# A helical minibinder for bacterial PurS

The starting design was an 83-residue minibinder that rested two helices against PurS, a subunit of bacterial phosphoribosylformylglycinamidine synthase. All structures here were computed, and every statement about binding is a prediction from a modeled interface, not a measurement.

Target sequence: MSRFRLVLHVEPRPGVLDPQGAATRRALEQLGFASVQAVRVGKEITLEVEAPDASEARRQVEEMVRVLLVNPSTESYRMELAETPGRNGSGAAANTTLGAGAR

Starting design: QSLAEIFWEDFEKYMKSQVKKLKEEIKKNGGGDDDEELVKEVKKDLISQYLDMAELMKLLGFSEKDLKEFKRKFEEKMKELFN

Computed backbone of the complex, before any changes:
Amino acid sequence: MSRFRLVLHVEPRPGVLDPQGAATRRALEQLGFASVQAVRVGKEITLEVEAPDASEARRQVEEMVRVLLVNPSTESYRMELAETPGRNGSGAAANTTLGAGAR
Amino acid sequence: QSLAEIFWEDFEKYMKSQVKKLKEEIKKNGGGDDDEELVKEVKKDLISQYLDMAELMKLLGFSEKDLKEFKRKFEEKMKELFN
């Protein structure tokens, strides 16, 4: 069993209304930052998972996404495997975008 | 206008838009058995979005007074839109 660190980058799906981004943009405009044309607010979720290899670690996190971590109706995500100190893992960060229907 | 008012205005607009879409879907479907489930799903989505917005406001350093007022407005608007 090895310990893997994975990072989920969760964002609103394209084309879905994002009230957090809209409100933040207007607040920035009122504060004098009128050059801001768009704001998107997402989440970064960092996980440490024990698994026999990186493929199994990814598979487990994909299940966690499905049952809890990401709402597929409003959000999309990408996942990357972060390297741990002292590991020589070329390609340890792999991005997977999984959103229902939105591209 | 205060930043807290801006956040409420944009969230209220979002809530109204979602309920308007719900009412149009119910009207198009002619009032079938699915209406109650559609209402439940929209309510759940609005509560989830409220929690996300409140957390963002907390992270951005809004006061506890602002957060309480935002919650009060959300609860009042939920009653208005669904009663």

The binder's first helix lay along the target helix spanning Pro19 to Leu31. Binder residues Leu3, Ile6 and Phe7 covered a patch formed by the target's Ala23, Ala27 and Leu31, Glu9 and Asp10 paired with the target's Arg26, and Phe11 and Tyr14 met its Pro19. From the second helix, Asp52, Met53 and Leu56 gathered around the target's Gln20. Substituted positions below always belong to the binder.

## 1. Glu9 and Leu56

The binder bearing leucine in place of Glu9 and serine in place of Leu56 was predicted to fall far short of the starting design. It had no reliable bound model. Leucine could not replace the salt bridge to the target's Arg26, and serine offered little surface for the target's Gln20 and Val41, so either change may have contributed.

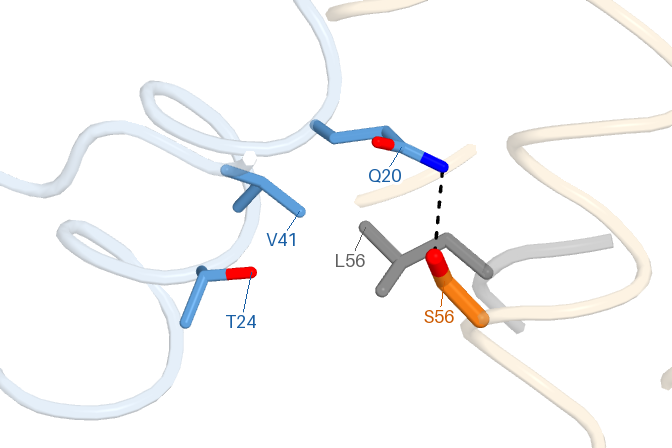
Serine (orange) in place of Leu56 (gray), with target residues Gln20, Thr24 and Val41 (blue). These views use one predicted model apiece and draw its polar contacts as dashes; only those that persist from model to model count as bonds in the text.

## 2. Gln1, Phe7, Lys21 and Val42

With proline in place of Gln1, glutamate in place of both Phe7 and Lys21, and alanine in place of Val42, predicted binding was greatly reduced. No dependable pose emerged. Phe7 had covered the target's Ala23, a nonpolar spot probably unsuited to a charge, but the other substitutions could also have mattered.

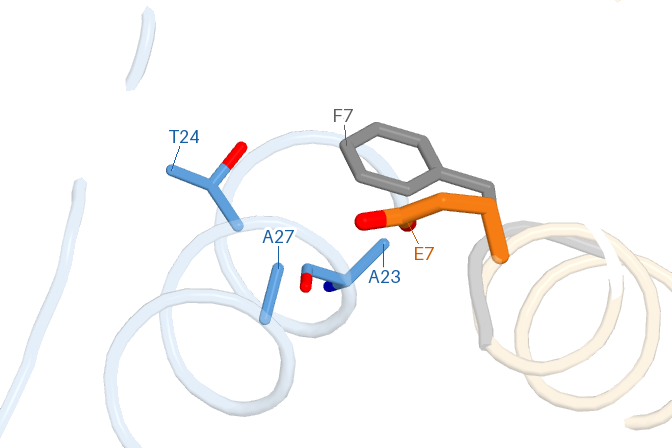
Glutamate in place of Phe7, overlaid on the earlier pose, with the target's Ala23, Thr24 and Ala27.

## 3. Tyr14 and Met53

A variant with glutamine in place of Tyr14 and leucine in place of Met53 was expected to come out far behind the starting design. Its placement was uncertain. Both original residues had rested on the target's Pro19, and losing the aromatic ring or the flexible methionine may have spoiled that fit.

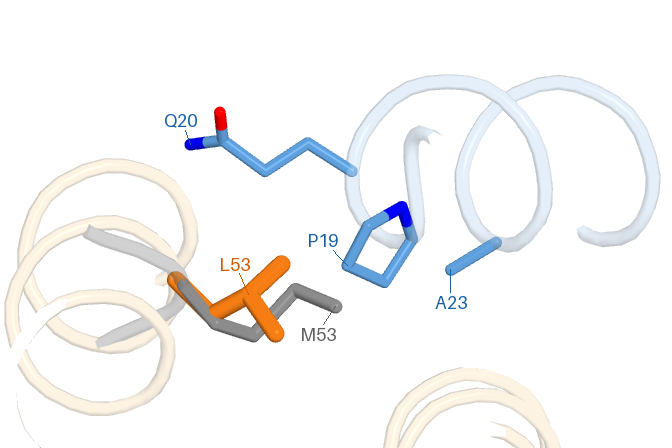
Leucine in place of Met53, overlaid on the earlier pose, with the target's Pro19, Gln20 and Ala23.

## 4. Asp52 and Leu56

The predicted affinity conferred by glutamate in place of Asp52 and isoleucine in place of Leu56 trailed the starting design's by a wide margin. The model found no convincing arrangement. Both positions had met the target's Gln20; glutamate lengthened one side chain, while isoleucine moved the other's branch closer to the backbone.

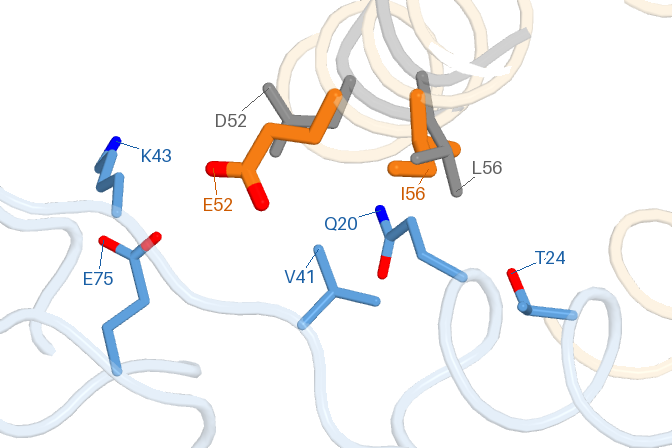
Glutamate in place of Asp52 and isoleucine in place of Leu56, with the target's Gln20, Val41, Lys43 and Glu75.

## 5. Leu3, Ile6, Gln49 and Leu56

The predicted effect of serine in place of Leu3, alanine in place of Ile6, and isoleucine in place of both Gln49 and Leu56 was strongly detrimental. No trustworthy complex resulted. Shrinking positions 3 and 6 probably removed much of the cover over the target's Ala27 and its neighbors.

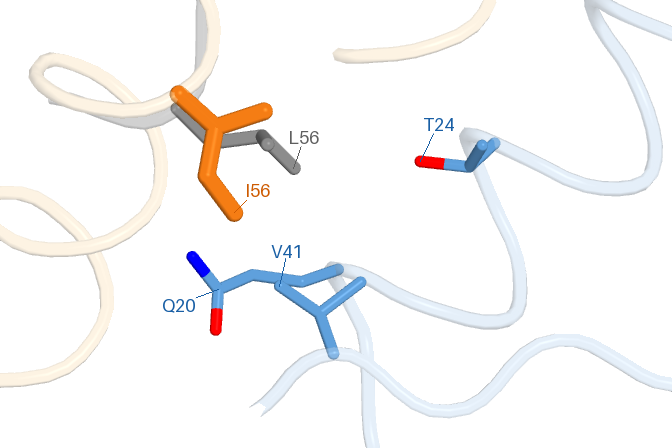
Isoleucine in place of Leu56, overlaid on the earlier pose, with the target's Gln20, Thr24 and Val41.

## 6. Leu3 and Leu56

The binder bearing arginine in place of Leu3 and isoleucine in place of Leu56 badly underperformed the starting design in the prediction. Its pose was unresolved. Arginine brought a charge to a position that had faced the target's nonpolar Ala27 and Leu31. Ile56 had now recurred in several poor variants, though never alone.

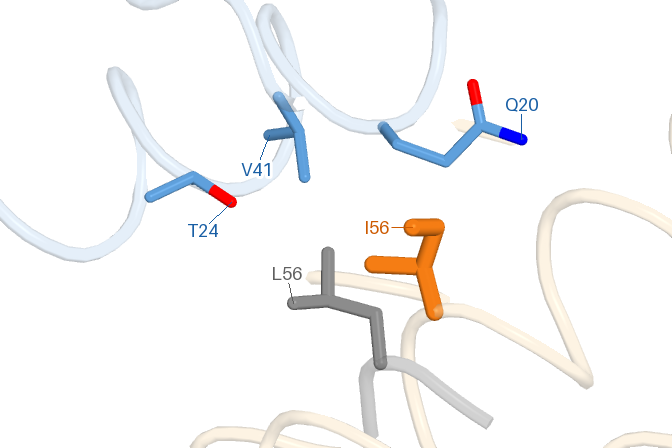
Isoleucine in place of Leu56, with the target's Gln20, Thr24 and Val41.

## 7. Tyr14, Asn29, Asp35 and Gln49

With phenylalanine in place of Tyr14, glutamate in place of Asn29, alanine in place of Asp35 and methionine in place of Gln49, predicted binding was enhanced. Phe14 kept the contacts with the target's Leu17 and Pro19, and Met49 settled against Pro19, which glutamine had only grazed. Positions 29 and 35 stayed off the interface. A more hydrophobic pocket for the proline may explain the gain, although no substitution was isolated. This became the best design so far.

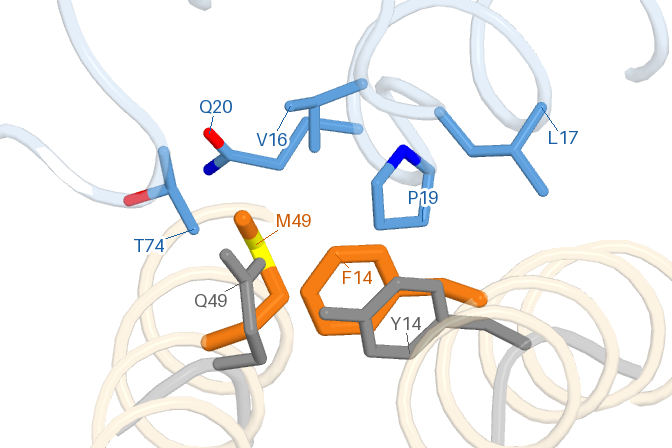
Phenylalanine in place of Tyr14 and methionine in place of Gln49, with the target's Leu17, Pro19 and Gln20.

## 8. Asp10 and Lys21

A variant with asparagine in place of Asp10 and proline in place of Lys21 was expected to land far behind the best design so far. Asn10 hydrogen-bonded to the backbone of the target's Ala23, but the salt bridges from positions 9 and 10 to its Arg26 disappeared. Proline may also have distorted the first helix.

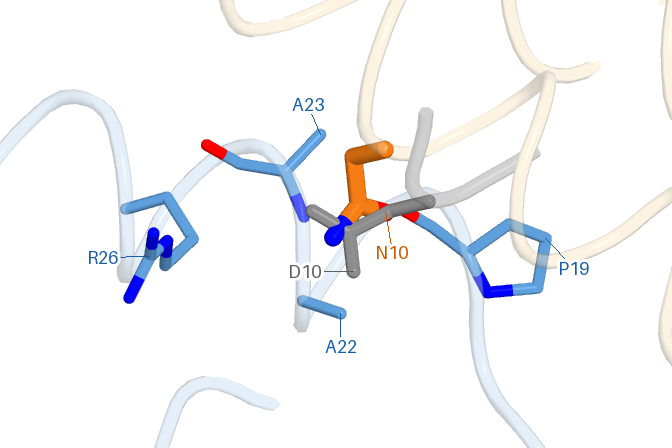
Asparagine in place of Asp10, with the target's Pro19, Ala22, Ala23 and Arg26.

## 9. Asp10 and Ala54

The predicted affinity conferred by glutamate in place of Asp10 and valine in place of Ala54 exceeded that of the best design so far. Glu10 kept the salt bridge to the target's Arg26, and its longer chain now lay against Pro19 and Arg26 as well as Ala22 and Ala23. Val54 made no lasting target contact, which suggested glutamate as the cause without proving it. Both were carried forward.

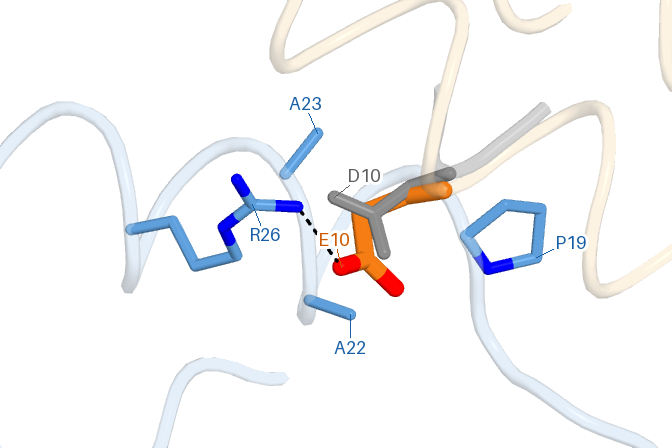
Glutamate in place of Asp10, with the target's Pro19, Ala22, Ala23 and Arg26.

## 10. Ile6 and Glu10

The predicted effect of valine in place of Ile6 and glutamine in place of Glu10 was severely detrimental. Glutamine had glutamate's length without its charge, and the target's Arg26 again lost its salt bridges to positions 9 and 10. The smaller Val6 touched the target's Ala27 but no longer reached Ala23 or Gln30.

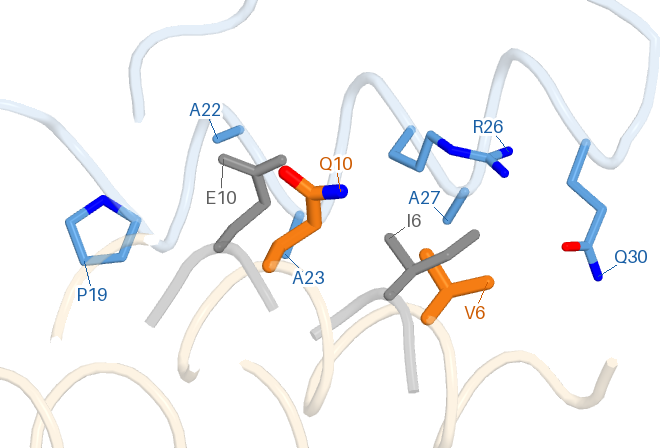
Valine in place of Ile6 and glutamine in place of Glu10, with the target's Ala23, Arg26, Ala27 and Gln30.

## 11. Leu3, Glu10, Gln18 and Asp45

The binder bearing alanine in place of Leu3, leucine in place of both Glu10 and Gln18, and glycine in place of Asp45 was predicted to do far worse than the best design so far. It could not be placed reliably. The substitutions removed the acid facing the target's Arg26 and the side chain hydrogen-bonded to its Asn71, plausibly weakening the hold of both helices.

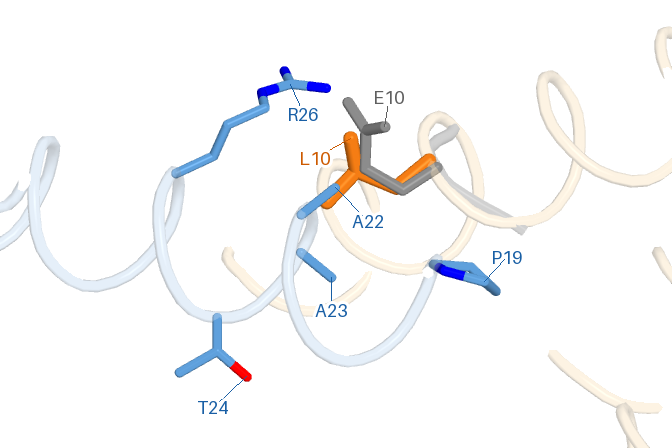
Leucine in place of Glu10, overlaid on the earlier pose, with the target's Pro19, Ala22, Ala23 and Arg26.

## 12. Leu3, Glu9, Phe14 and Asp52

With tyrosine in place of each of Leu3, Glu9 and Phe14, and glycine in place of Asp52, modeled binding dropped sharply. Tyr3 covered more of the target helix, but Tyr9 only brushed the target's Arg26, and Tyr14 lacked phenylalanine's contact with its Val16. Gly52 retained the backbone hydrogen bond to the target's Gln20. The lost salt bridge, or glycine loosening the helix, may have outweighed the added packing.

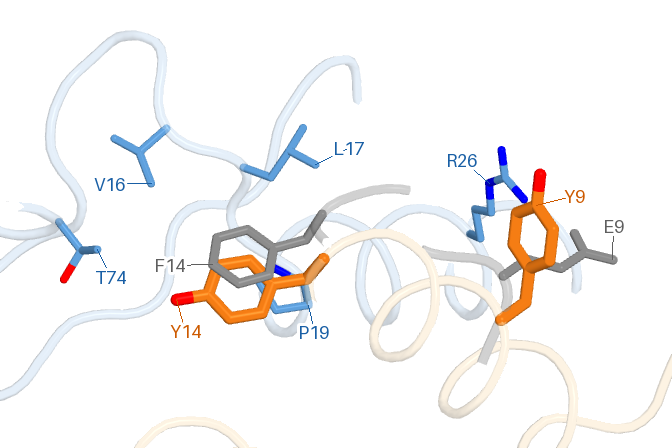
Tyrosine in place of Glu9 and of Phe14, with the target's Val16, Leu17, Pro19 and Arg26.

## 13. Glu10 and Phe11

A variant with tyrosine in place of Glu10 and alanine in place of Phe11 was expected to finish far behind the best design so far. Tyr10 touched the same target residues as glutamate but formed no salt bridge to Arg26, suggesting that packing alone was insufficient there. Phe11 had only skimmed the target, though its removal might have weakened the binder's own core.

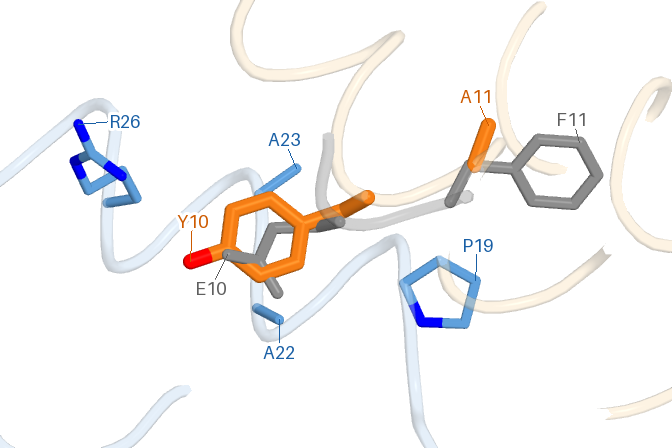
Tyrosine in place of Glu10 and alanine in place of Phe11, with the target's Pro19, Ala22, Ala23 and Arg26.

## 14. Ser48 and Asp52

The predicted affinity conferred by glutamine in place of Ser48 and glutamate in place of Asp52 surpassed that of the best design so far. Where serine had made no lasting contact, Gln48 hydrogen-bonded to the target's Asn71 and Glu75. Glu52 added a salt bridge to the target's Lys43, while remaining near the like-charged Glu75. Extra reach probably helped, and both were carried forward. This cast more suspicion on Ile56 in variant 4, although the background differed.

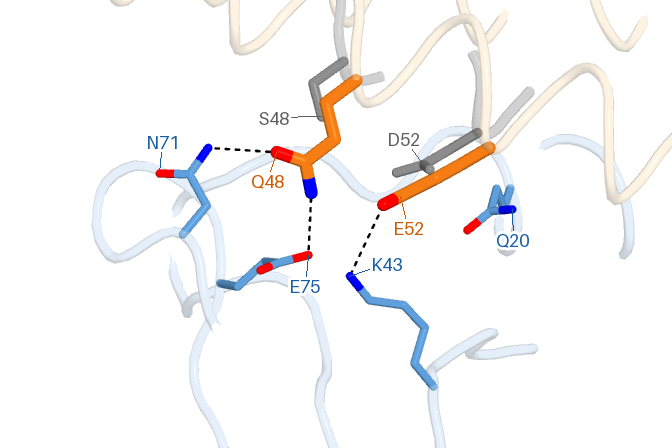
Glutamine in place of Ser48 and glutamate in place of Asp52, with the target's Gln20, Lys43, Asn71 and Glu75.

## 15. Glu10, Glu41, Asp45 and Glu52

The predicted effect of aspartate in place of Glu10, glutamine in place of Glu41, asparagine in place of Asp45 and arginine in place of Glu52 was detrimental. Arg52 exchanged the salt bridge to the target's Lys43 for one to Glu75 and gained hydrogen bonds, while Asn45 added one to the target's Ser73. However, Gln41 lost its bond to Ser73, Gln48 lost its bond to Glu75, and Asp10 packed less broadly. Those losses may have offset the new contacts.

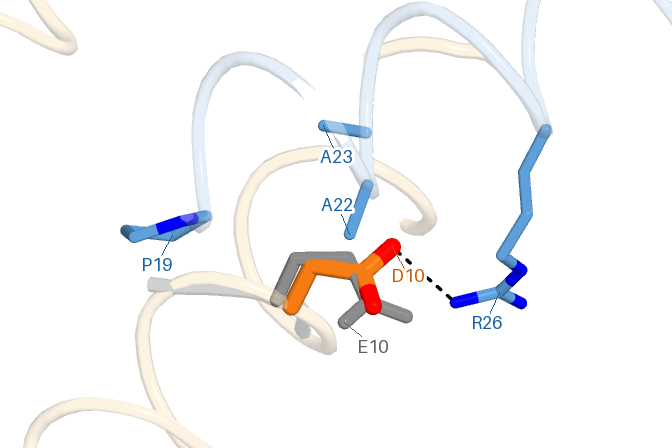
Aspartate in place of Glu10, with the target's Pro19, Ala22, Ala23 and Arg26.

## 16. Glu10, Phe11, Gln18 and Leu60

The binder bearing asparagine in place of Glu10, lysine in place of Phe11, methionine in place of Gln18 and phenylalanine in place of Leu60 was predicted to lag far behind the best design so far. No credible pose was obtained. Position 10 lost its acid and gained a positive neighbor, probably a poor match for the target's Arg26.

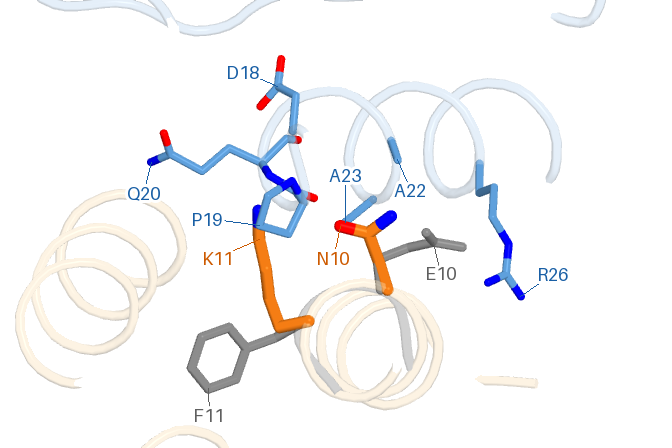
Asparagine in place of Glu10 and lysine in place of Phe11, overlaid on the earlier pose, with the target's Asp18, Pro19, Ala23 and Arg26.

## 17. Glu10 and Leu56

With aspartate in place of Glu10 and tyrosine in place of Leu56, predicted binding was reduced. Tyr56 reached the target's Val41 and hydrogen-bonded to its Thr24, but Gln48 lost its bond to the target's Glu75. Asp10 kept its salt bridge while giving up packing against the target's Pro19 and Arg26, consistent with a preference for the longer acid.

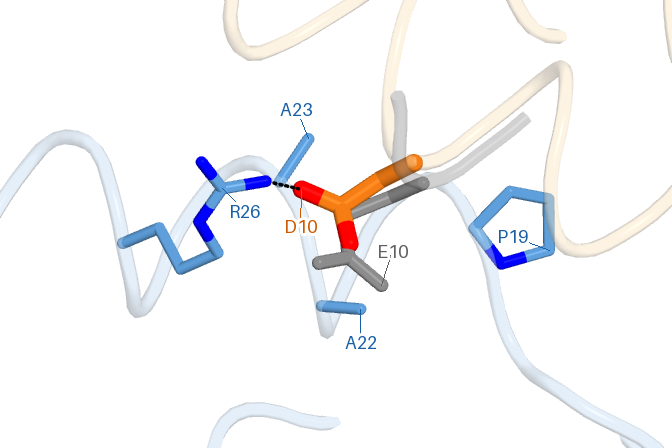
Aspartate in place of Glu10, with the target's Pro19, Ala22, Ala23 and Arg26.

## 18. Leu3, Ser17, Gln18 and Gln48

A variant with valine in place of Leu3, tyrosine in place of Ser17, histidine in place of Gln18 and leucine in place of Gln48 was expected to come out behind the best design so far. The first three kept their target partners. Leu48 could not hydrogen-bond to the target's Asn71 and Glu75, and Lys21 lost its bond to the backbone of the target's Gly15, both plausible costs.

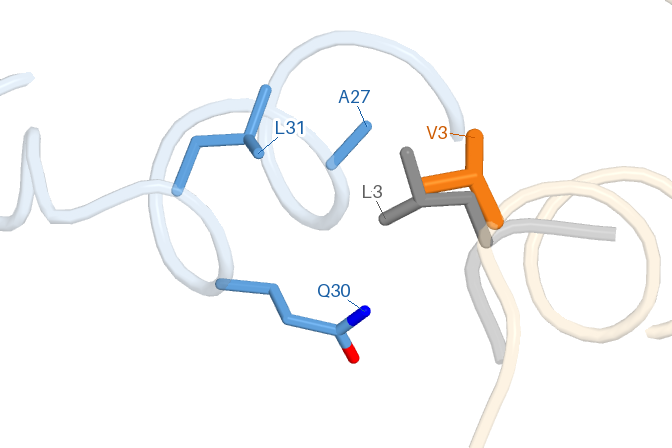
Valine in place of Leu3, with the target's Ala27, Gln30 and Leu31.

## 19. Ile6 and Gln48

The predicted affinity conferred by glutamate in place of Ile6 and asparagine in place of Gln48 fell far below that of the best design so far. Glu6 touched the target's Arg26 without forming a salt bridge and lost isoleucine's packing on Ala23 and Gln30. Asn48 was apparently too short to make glutamine's hydrogen bonds.

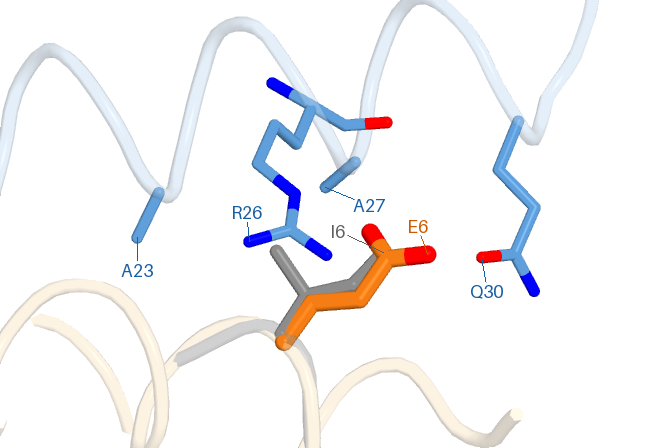
Glutamate in place of Ile6, with the target's Ala23, Arg26, Ala27 and Gln30.

## The final design

Variant 14 was the best overall, with a confidently modeled interface and much stronger predicted binding than the start. It carried Glu10, Phe14, Gln48, Met49 and Glu52 at the interface, and Glu29, Ala35 and Val54 away from it.

Final sequence: QSLAEIFWEEFEKFMKSQVKKLKEEIKKEGGGDDAEELVKEVKKDLIQMYLEMVELMKLLGFSEKDLKEFKRKFEEKMKELFN

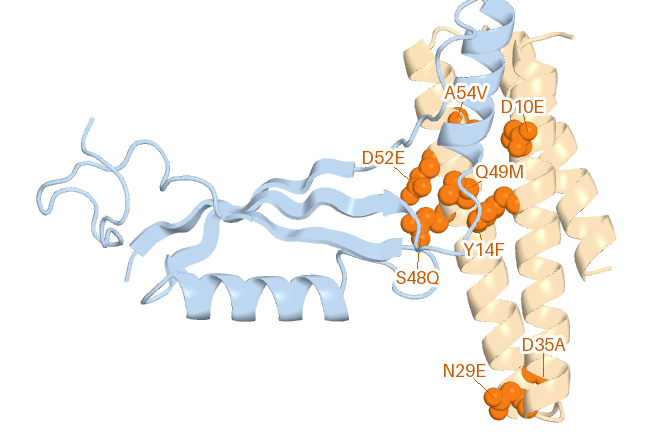
The final complex, with the target pale blue, the binder pale orange and side chains that differ from the start as orange spheres.

## What this target wants

Because substitutions always came in groups, these preferences were inferred. The predictions most consistently favored an acid at binder position 10, preferably glutamate, with Glu9 also facing the target's Arg26. Every variant with an uncharged residue at either position fared far worse.

They also favored hydrophobic side chains along the target helix: Leu3, Ile6 and Phe7 over its alanines, Phe14, Met49 and Met53 around its Pro19, and Leu56 against its Gln20. On the polar side, they favored Glu41 and Asp45 bonding to the target's Ser73 and Asn71, Gln48 reaching its Asn71 and Glu75, and Glu52 pairing with its Lys43.

The predictions argued against charged or smaller residues at positions 3, 6 and 7, isoleucine at 56, and a short or nonpolar side chain at 48. Proline or glycine introduced into a helix appeared only in poor variants, and new contacts did not raise predicted binding when established salt bridges were lost alongside them.